An antibody at this site had to cover exposed aromatic rings on a set of beta strands while also accommodating the charged lysines of the adjoining loops. The target was a bacterial PI-PLC Y-box domain-containing protein, possibly a single domain of it.

Target sequence: MDFNKKLMFEYKNYKGEVSLRHVYPQGIRYGSTEWHPEEQWLLKAWDYAKGDYREFAMKDILEFM

Starting antibody Fv: VH: QVQLVQSGAEVKKPGSSVKVSCKASGGSINKFIVSWVRQAPGQGLEWMGWIFGKLNDTNYAQKFQGRVIITADESSNTAYMELNSLKSEDTAVYYCAKSRVVASDDDATYLSLILDIWGQGTMVTVSS VL: DIVLTQTPLSLPVSLGDQASISCRSSQSLLNSYASSLLHWYLQKPGQSPKLLIYKVSNRASGVPDRFSGSGSGTDFTLKISRVEAEDLGVYFCSQNLFDSPGTFGAGTKLELK

Here is the predicted structure of the unmutated complex.
């Protein structure tokens, strides 16, 4: 994963819905969040659609474009 | 409200480079996407590329890949577009524009940029 | 490569006329979602372009309601219900994707007869 360029991937949300995400990756960490209580690999990235940082469960990233 | 003021007109020789500045006021240049568009005399509009200065993330139109460099400087609140290896067909008015992301649908399947605030334009003339 | 074809290239009108400008994409985008990313700009004489309508039919801030946009697929239309002197200029349609090159139509010049 290149942290010096934007990334596009299909992502499965907590409802099982798949959508395309346009992000700029910032880093990965092993841990948990309010939305992901079990410890796992999380991708922190700027989400261009939302205009803010988000964390994505890497297991829920289905396909990189 | 954000305003964009561009550098003055330039006359250049073929093979040289030009660097056009785009200074923001009323907001930080790094907090929005800046797009660059040009318009040859009597012609339509042509996309060149964009920068999101917060992340130093850029995108260039394929036609200009390798010739254009777009940068943003937070300390001067200014974006720049540098075009190298100038040719006579590069004679145009060059615009910077504050851009906003819009989505095709609620799930943001596709994203697009709209250019909602434009600079006044910079005429660049390339002649021998 | 997507080409946006505007018709007519020149539209002579009298003040108070209705005006209609067409923008056609050379091919449908990958799916119907991307086709909604069609925008309109107006460039008045001696001025920078200004955003007029985005995503087919949404008017930009300060744009009067006599401007309306419609269309889907490959065919899009901008309408002006009553042309005023301040509406004269060149209208450009545009389609772009965030992660690929954008394009503009060649423009339609709205001018007095």
């Amino acid at each position: 994963m290149d942290f010096n360029k934007k990334l596009m991937f299909e992502y499965k949300n907590y409802k099982g819905e798949v959508s395309l995400r346009h992000v700029y990756p910032q880093g990965i960490r092993y841990g948990s969040t309010e939305w992901h209580p079990e410890e796992q690999w999380l991708l922190k990235a700027w989400d261009y659609a939302k205009g803010d940082y988000r964390e994505f469960a890497m297991k829920d990233i289905l396909e990189f474009m | 409200q954000v305003q964009l003021v561009q550098s003055g007109a330039e006359v250049k020789k073929p093979g040289s480079s030009v660097k056009v500045s785009c200074k923001a006021s009323g907001g930080s240049i790094n907090k929005f996407i800046v797009s660059w568009v040009r318009q040859a005399p009597g012609q339509g509009l042509e996309w060149m590329g964009w920068i999101f200065g917060k992340l130093n993330d850029t995108n260039y139109a394929q036609k200009f890949q390798g010739r254009v460099i777009i940068t943003a400087d937070e300390s001067s609140n200014t974006a720049y577009m540098e075009l190298n290896s100038l040719k006579s067909e590069d004679t145009a008015v060059y615009y910077c524009a504050k851009s906003r992301v819009v989505a095709s649908d609620d799930d943001a399947t596709y994203l697009s940029l709209i250019l909602d605030i434009w600079g006044q334009g910079t005429m660049v003339t390339v002649s021998s | 490569d997507i080409v946006l074809t505007q018709t007519p290239l020149s539209l002579p009108v009298s003040l108070g006329d209705q005006a209609s400008i067409s923008c056609r994409s050379s091919q449908s985008l990958l799916n119907s979602y991307a086709s909604s990313l069609l925008h309109w700009y107006l460039q008045k004489p001696g001025q920078s372009p200004k955003l007029l309508i985005y995503k087919v039919s949404n008017r930009a801030s300060g744009v009067p309601d006599r401007f309306s946009g419609s269309g889907s697929g490959t065919d899009f239309t901008l309408k002006i219900s009553r042309v005023e002197a301040e509406d004269l200029g060149v209208y450009f349609c545009s389609q772009n994707l965030f992660d690929s090159p954008g394009t503009f139509g060649a423009g339609t010049k709205l001018e007095l007869k």

All structures and changes in binding were computed, with none measured by experiment. Antibody residues are labelled heavy or light and numbered sequentially along each chain; the others belong to the target.

At the start, heavy CDR-H2 lay across Lys6, Tyr24, Trp46, Tyr48 and Tyr53, while heavy Leu111 and light Phe98 also met Tyr48. Each step was compared with the baseline, the best design up to that point.

## Step 1: Three positions in CDR-H2

Heavy Phe52Tyr, Lys54Arg and Asp57Glu were made together. The phenylalanine had rested against Trp46 and Tyr48, and the lysine against Trp46 and Tyr53. The aspartate had touched Tyr24, formed a salt bridge with Lys6 and hydrogen-bonded to Tyr48.

The variant ranked far worse. It could not be placed reliably on the target. Each mutation was conservative but added bulk, which this closely fitted patch may not have tolerated; none could be blamed individually.

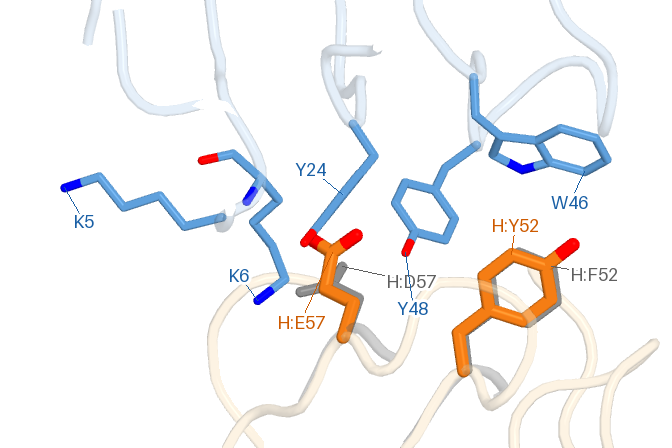
Heavy Asp57Glu and Phe52Tyr overlaid on the earlier pose near Lys6, Tyr24, Trp46 and Tyr48, with old side chains gray, new ones orange and target residues blue. Throughout, dashed lines are the polar contacts of just the one model drawn; the text follows the consensus of the predictions, so the two can differ.

## Step 2: Threonine in CDR-H3

Heavy Thr109Ser removed a methyl group from a residue that had grazed Leu20 and His22. The predicted effect was positive, and the serine entered the baseline. It brushed the same residues, so the contacts did not explain the gain.

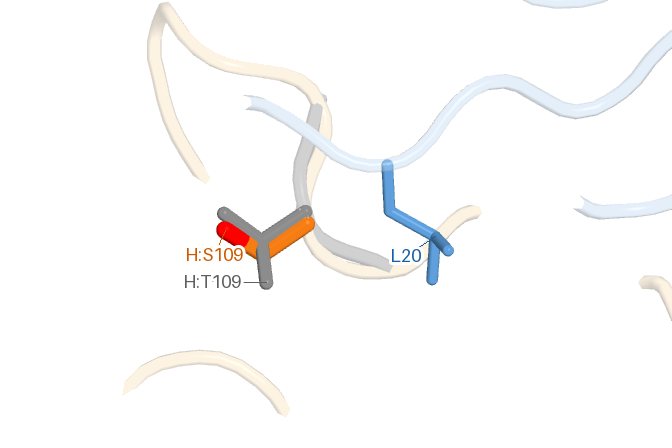
Heavy Thr109Ser beside target Leu20.

## Step 3: Alanine in CDR-H3

Heavy Ala108His replaced an alanine in faint contact with Leu20, His22 and Ala49. This design ranked better and was carried forward. The histidine only skimmed Leu20 and Lys50, but heavy Ser109 now settled against Leu20, suggesting an indirect benefit through the position of the loop.

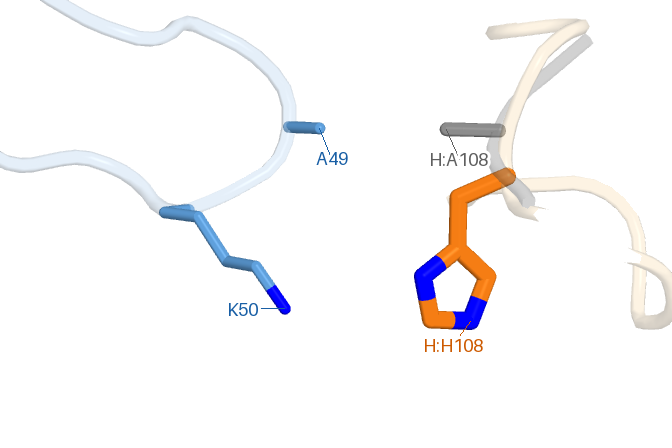
Heavy Ala108His with target Ala49 and Lys50.

## Step 4: Acidic side chains

Heavy Phe52Asp, Asp57Glu and Leu111Asp were combined. All three original residues had met Tyr48. The phenylalanine had also covered Trp46, the aspartate Lys6 and Tyr24, and the leucine His22 and Ala49.

The predicted effect was strongly negative, and no dependable binding geometry emerged. Burying carboxylates against aromatic rings probably carried a large desolvation cost, although the mutations were not separated.

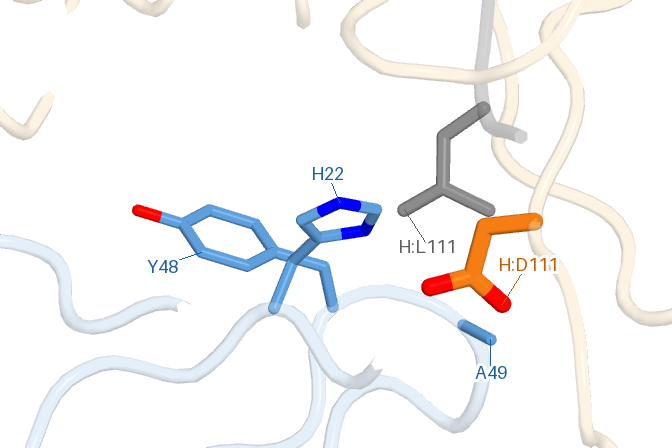
Heavy Leu111Asp near target His22, Tyr48 and Ala49.

## Step 5: Tyrosine at heavy 111

Heavy Leu111Tyr changed only the leucine lying against His22, Tyr48 and Ala49. It ranked far worse than the baseline. The tyrosine kept His22 and Ala49 but lost Tyr48, perhaps because a long, flat ring could not fit where the branched leucine had.

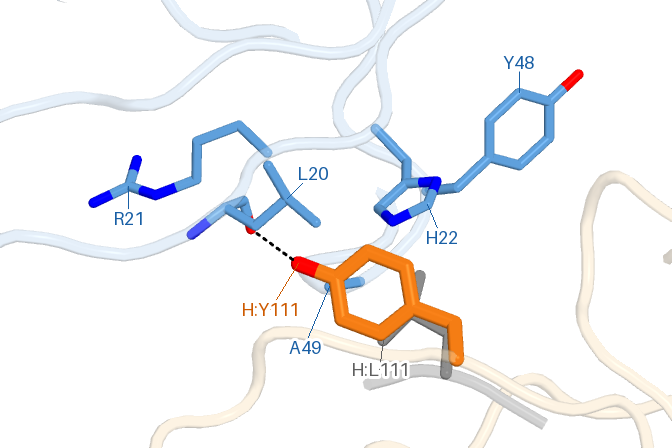
Heavy Leu111Tyr among target Leu20, Arg21, His22, Tyr48 and Ala49.

## Step 6: Glycine in CDR-L3

Light Ser100Gly removed a side chain that had no persistent contact with the target. The ranking was essentially unchanged, and the serine stayed. Glycine found no partner either.

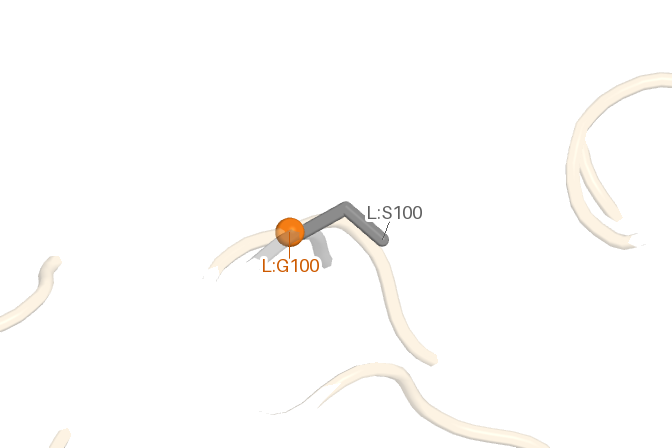
Light Ser100Gly, with no target residue near enough to draw.

## Step 7: Aspartate in CDR-H3

Heavy Asp107Leu put a hydrocarbon in place of an acid that had leaned on Ser19. The predicted effect was neutral, so the baseline stood. Leucine lay against Glu17 instead, apparently trading one contact for another of similar worth.

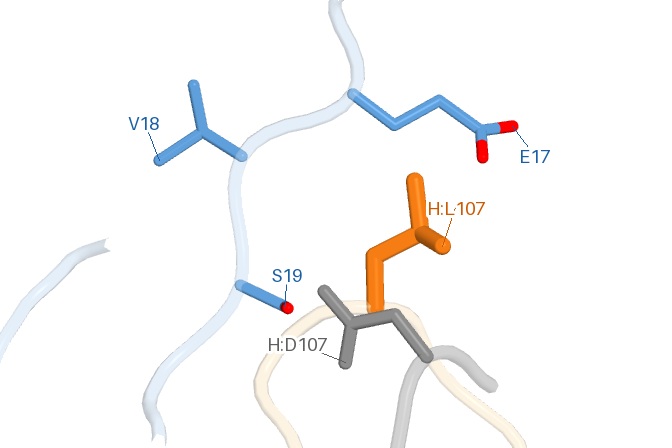
Heavy Asp107Leu alongside target Glu17, Val18 and Ser19.

## Step 8: Two heavy-chain loops

Heavy Leu55Met, Asp107Gly and Ile114Leu came together. The leucine had contacted Tyr24 and Trp46, the aspartate had met Ser19, and the isoleucine had lacked a regular target partner. The combination ranked better, and all three mutations were kept.

Methionine retained both aromatic contacts, reached Gln26 and Tyr53, and made a backbone hydrogen bond to Tyr24. Glycine lightly touched Ala49 and Lys50, while heavy Leu114 remained uninvolved. Nearby, heavy His108 came against Arg21, and heavy Ser109 exchanged its packing with Leu20 for a backbone hydrogen bond to His22. Methionine's flexible reach and glycine's backbone freedom were both plausible contributors, but neither was tested alone.

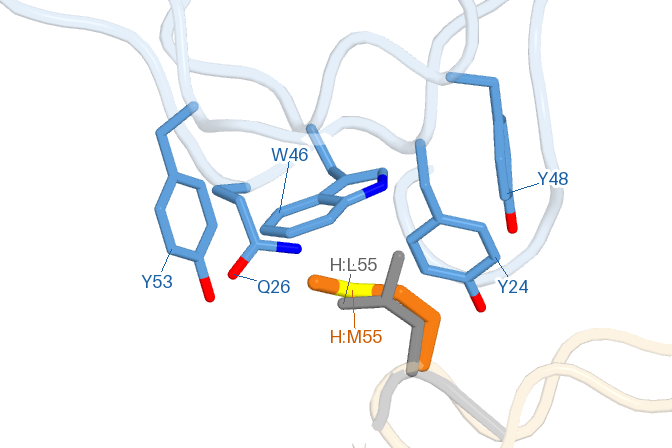
Heavy Leu55Met with target Tyr24, Gln26, Trp46, Tyr48 and Tyr53.

## Step 9: Threonine in CDR-L1

Light Ser36Thr enlarged a residue with no lasting target contact. The design ranked level with the baseline and was not adopted. Threonine likewise stayed clear of the target. The hydrogen bond from heavy Met55 to Tyr24 disappeared, suggesting that it contributed little.

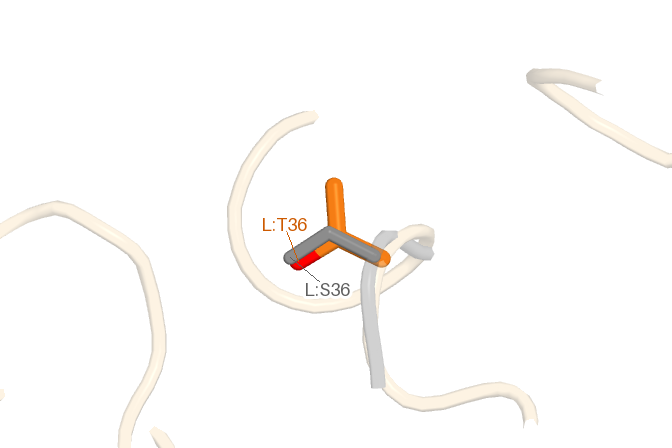
Light Ser36Thr, with no target residue within drawing range.

## Step 10: Threonine in CDR-L3

Light Ser100Thr added a branch to a serine that had not engaged the target. There was no appreciable change in rank, and serine was retained. Like glycine before it, threonine made no stable contact, consistent with a tolerant position.

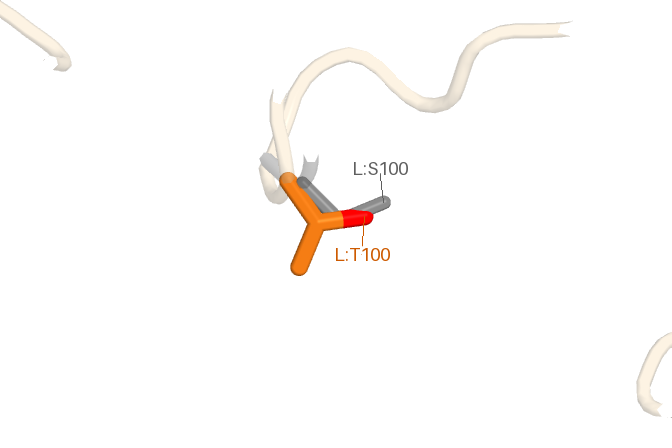
Light Ser100Thr, too distant for target residues to appear.

## Step 11: Aspartate in CDR-L3

Light Asp99Leu removed a charge that had only brushed Met8 and His22. The result ranked far worse. Leucine pressed against Lys6 and Tyr48, while heavy Asp57 lost both its packing and its salt bridge with Lys6, and heavy Met55 lost its bond to Tyr24. The likeliest cost was the disturbed charge pairing at Lys6, which the added nonpolar contact apparently could not repay.

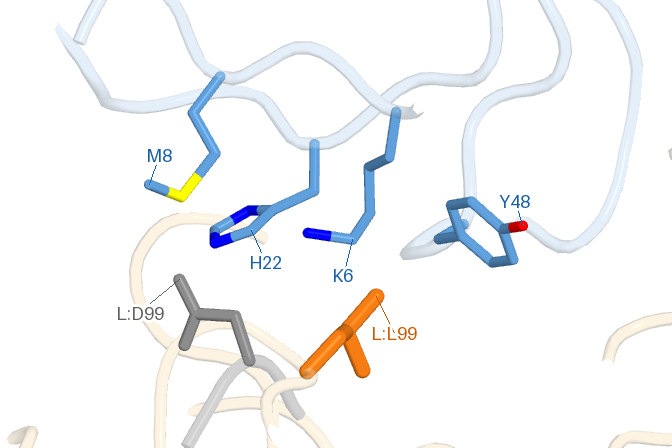
Light Asp99Leu amid target Lys6, Met8, His22 and Tyr48.

## Step 12: Both chains together

Heavy Asn59Ile and Ser109Gly accompanied light Phe98Gln. The asparagine had grazed Lys6, the serine had hydrogen-bonded to His22 and the backbone of Leu20, and the phenylalanine had rested on Tyr48.

A large negative effect was predicted, and the position of the antibody became uncertain. Losing the serine hydroxyl or an aromatic partner for Tyr48 could have mattered, but the cause was unresolved.

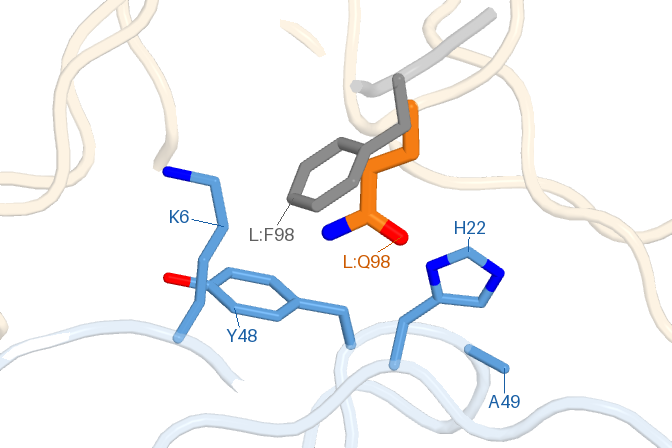
Light Phe98Gln superimposed on the earlier pose, near target Lys6, His22, Tyr48 and Ala49.

## Step 13: Proline in CDR-L1

Light Ser35Pro constrained the backbone at a residue without sustained target contact. It ranked about the same and was left behind. Proline made no contact of its own, but light Phe98 gained His22. Heavy His108 left Arg21, and the hydrogen bonds from heavy Met55 to Tyr24 and heavy Ser109 to Leu20 were lost. These shifts may have been minor or may have offset one another.

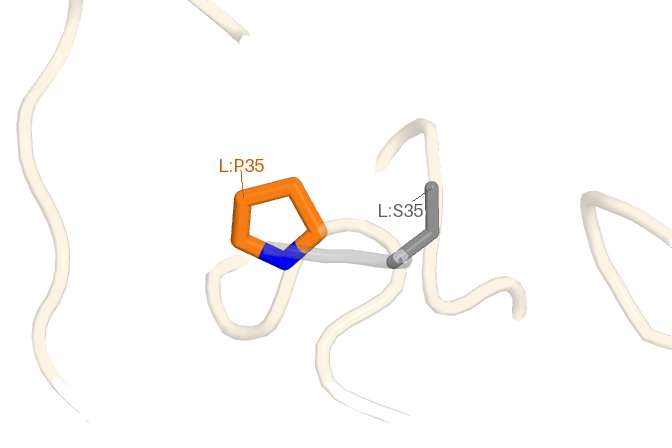
Light Ser35Pro, with no target residue close enough to show.

## Step 14: Threonine at heavy 109

Heavy Ser109Thr restored the starting residue where serine had hydrogen-bonded to the Leu20 backbone and, through its own backbone, to His22. The predicted effect was negative, in agreement with step 2.

Threonine merely skimmed Ser19, Leu20 and His22. Heavy His108 gained a hydrogen bond to Ser19, while heavy Thr58 lost its backbone bond to Lys6. The extra methyl probably hindered a close approach to the strand.

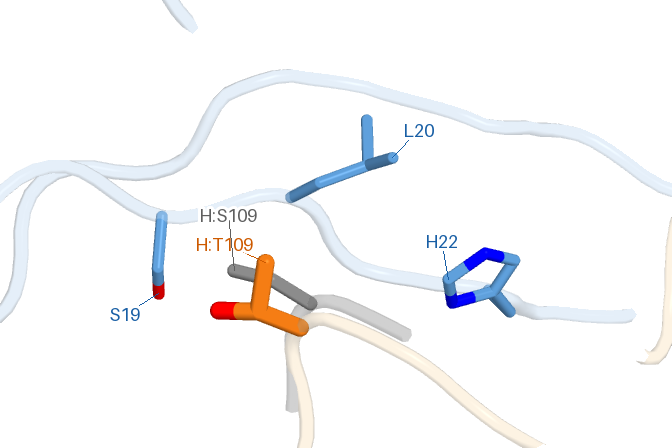
Heavy Ser109Thr next to target Ser19, Leu20 and His22.

## Step 15: Phenylalanine at heavy 109

Heavy Ser109Phe replaced the same partner of Leu20 and His22 with an aromatic residue. The variant ranked worse. Its ring lay on Ser19, and neither hydrogen bond survived; heavy His108 also lost Arg21, and heavy Met55 its bond to Tyr24. Added bulk again seemed to displace the loop.

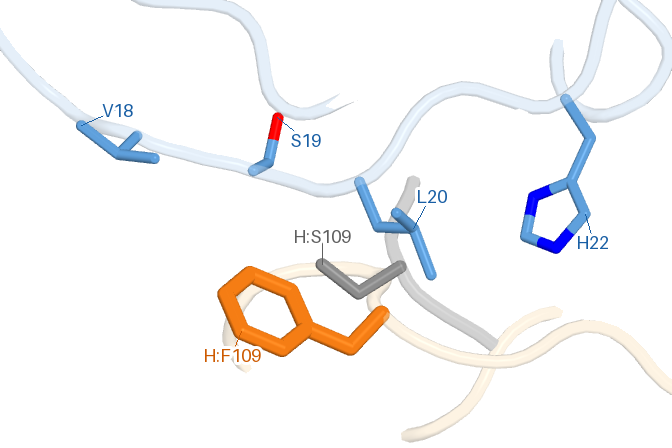
Heavy Ser109Phe with target Val18, Ser19, Leu20 and His22.

## Step 16: Tryptophan at heavy 111

Heavy Leu111Trp introduced an indole where leucine had met His22, Tyr48 and Ala49. The predicted effect was strongly negative. No reliable complex was obtained, but together with the tyrosine result this suggested a space unsuited to large rings.

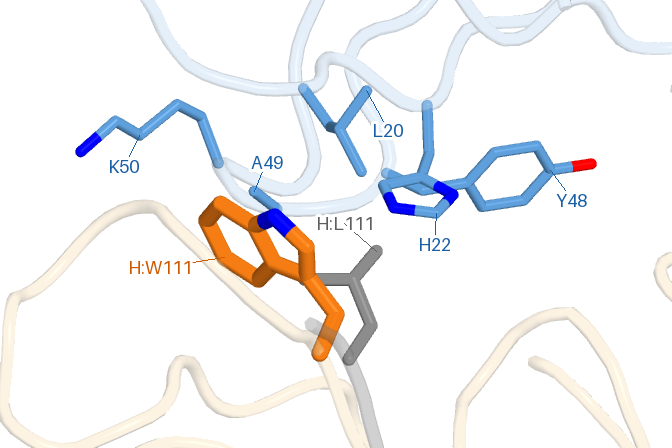
Heavy Leu111Trp placed on the earlier pose, with target Leu20, His22, Tyr48, Ala49 and Lys50.

## The resulting design

The best design was that of step 8, carrying heavy Leu55Met, Asp107Gly, Ala108His, Thr109Ser and Ile114Leu with an unchanged light chain. It ranked far better than the start, and its interface was predicted with moderate confidence.

Final sequence: VH: QVQLVQSGAEVKKPGSSVKVSCKASGGSINKFIVSWVRQAPGQGLEWMGWIFGKMNDTNYAQKFQGRVIITADESSNTAYMELNSLKSEDTAVYYCAKSRVVASDDGHSYLSLLLDIWGQGTMVTVSS VL: DIVLTQTPLSLPVSLGDQASISCRSSQSLLNSYASSLLHWYLQKPGQSPKLLIYKVSNRASGVPDRFSGSGSGTDFTLKISRVEAEDLGVYFCSQNLFDSPGTFGAGTKLELK

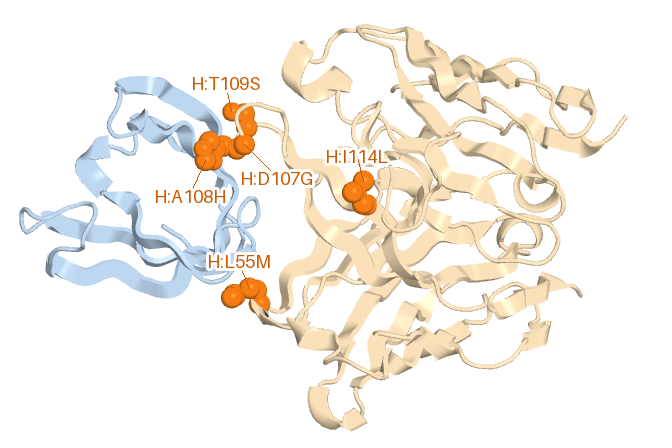
The whole final complex, with the target pale blue, the antibody pale orange and side chains that differ from the start as orange spheres.

The predictions favored a fitted nonpolar cover for Trp46 and Tyr48, with phenylalanine at heavy 52 and light 98 and, most clearly, leucine at heavy 111. Heavy Ile33, Lys54 and Met55 completed that cover, though methionine was supported only in combination. Around Lys6, the favored designs kept heavy Trp50, the backbone bond of heavy Thr58 and the salt bridge of heavy Asp57, along with aspartate at light 99. Along the strand from Leu20 to His22, they used histidine at heavy 108 and a small, hydrogen-bonding serine at heavy 109.

The predictions disfavored large rings at heavy 111, bulk beyond serine at heavy 109, leucine at light 99, and combinations that put polar groups in place of the nonpolar partners of Tyr48. Changing light-chain serines away from the interface offered no predicted gain.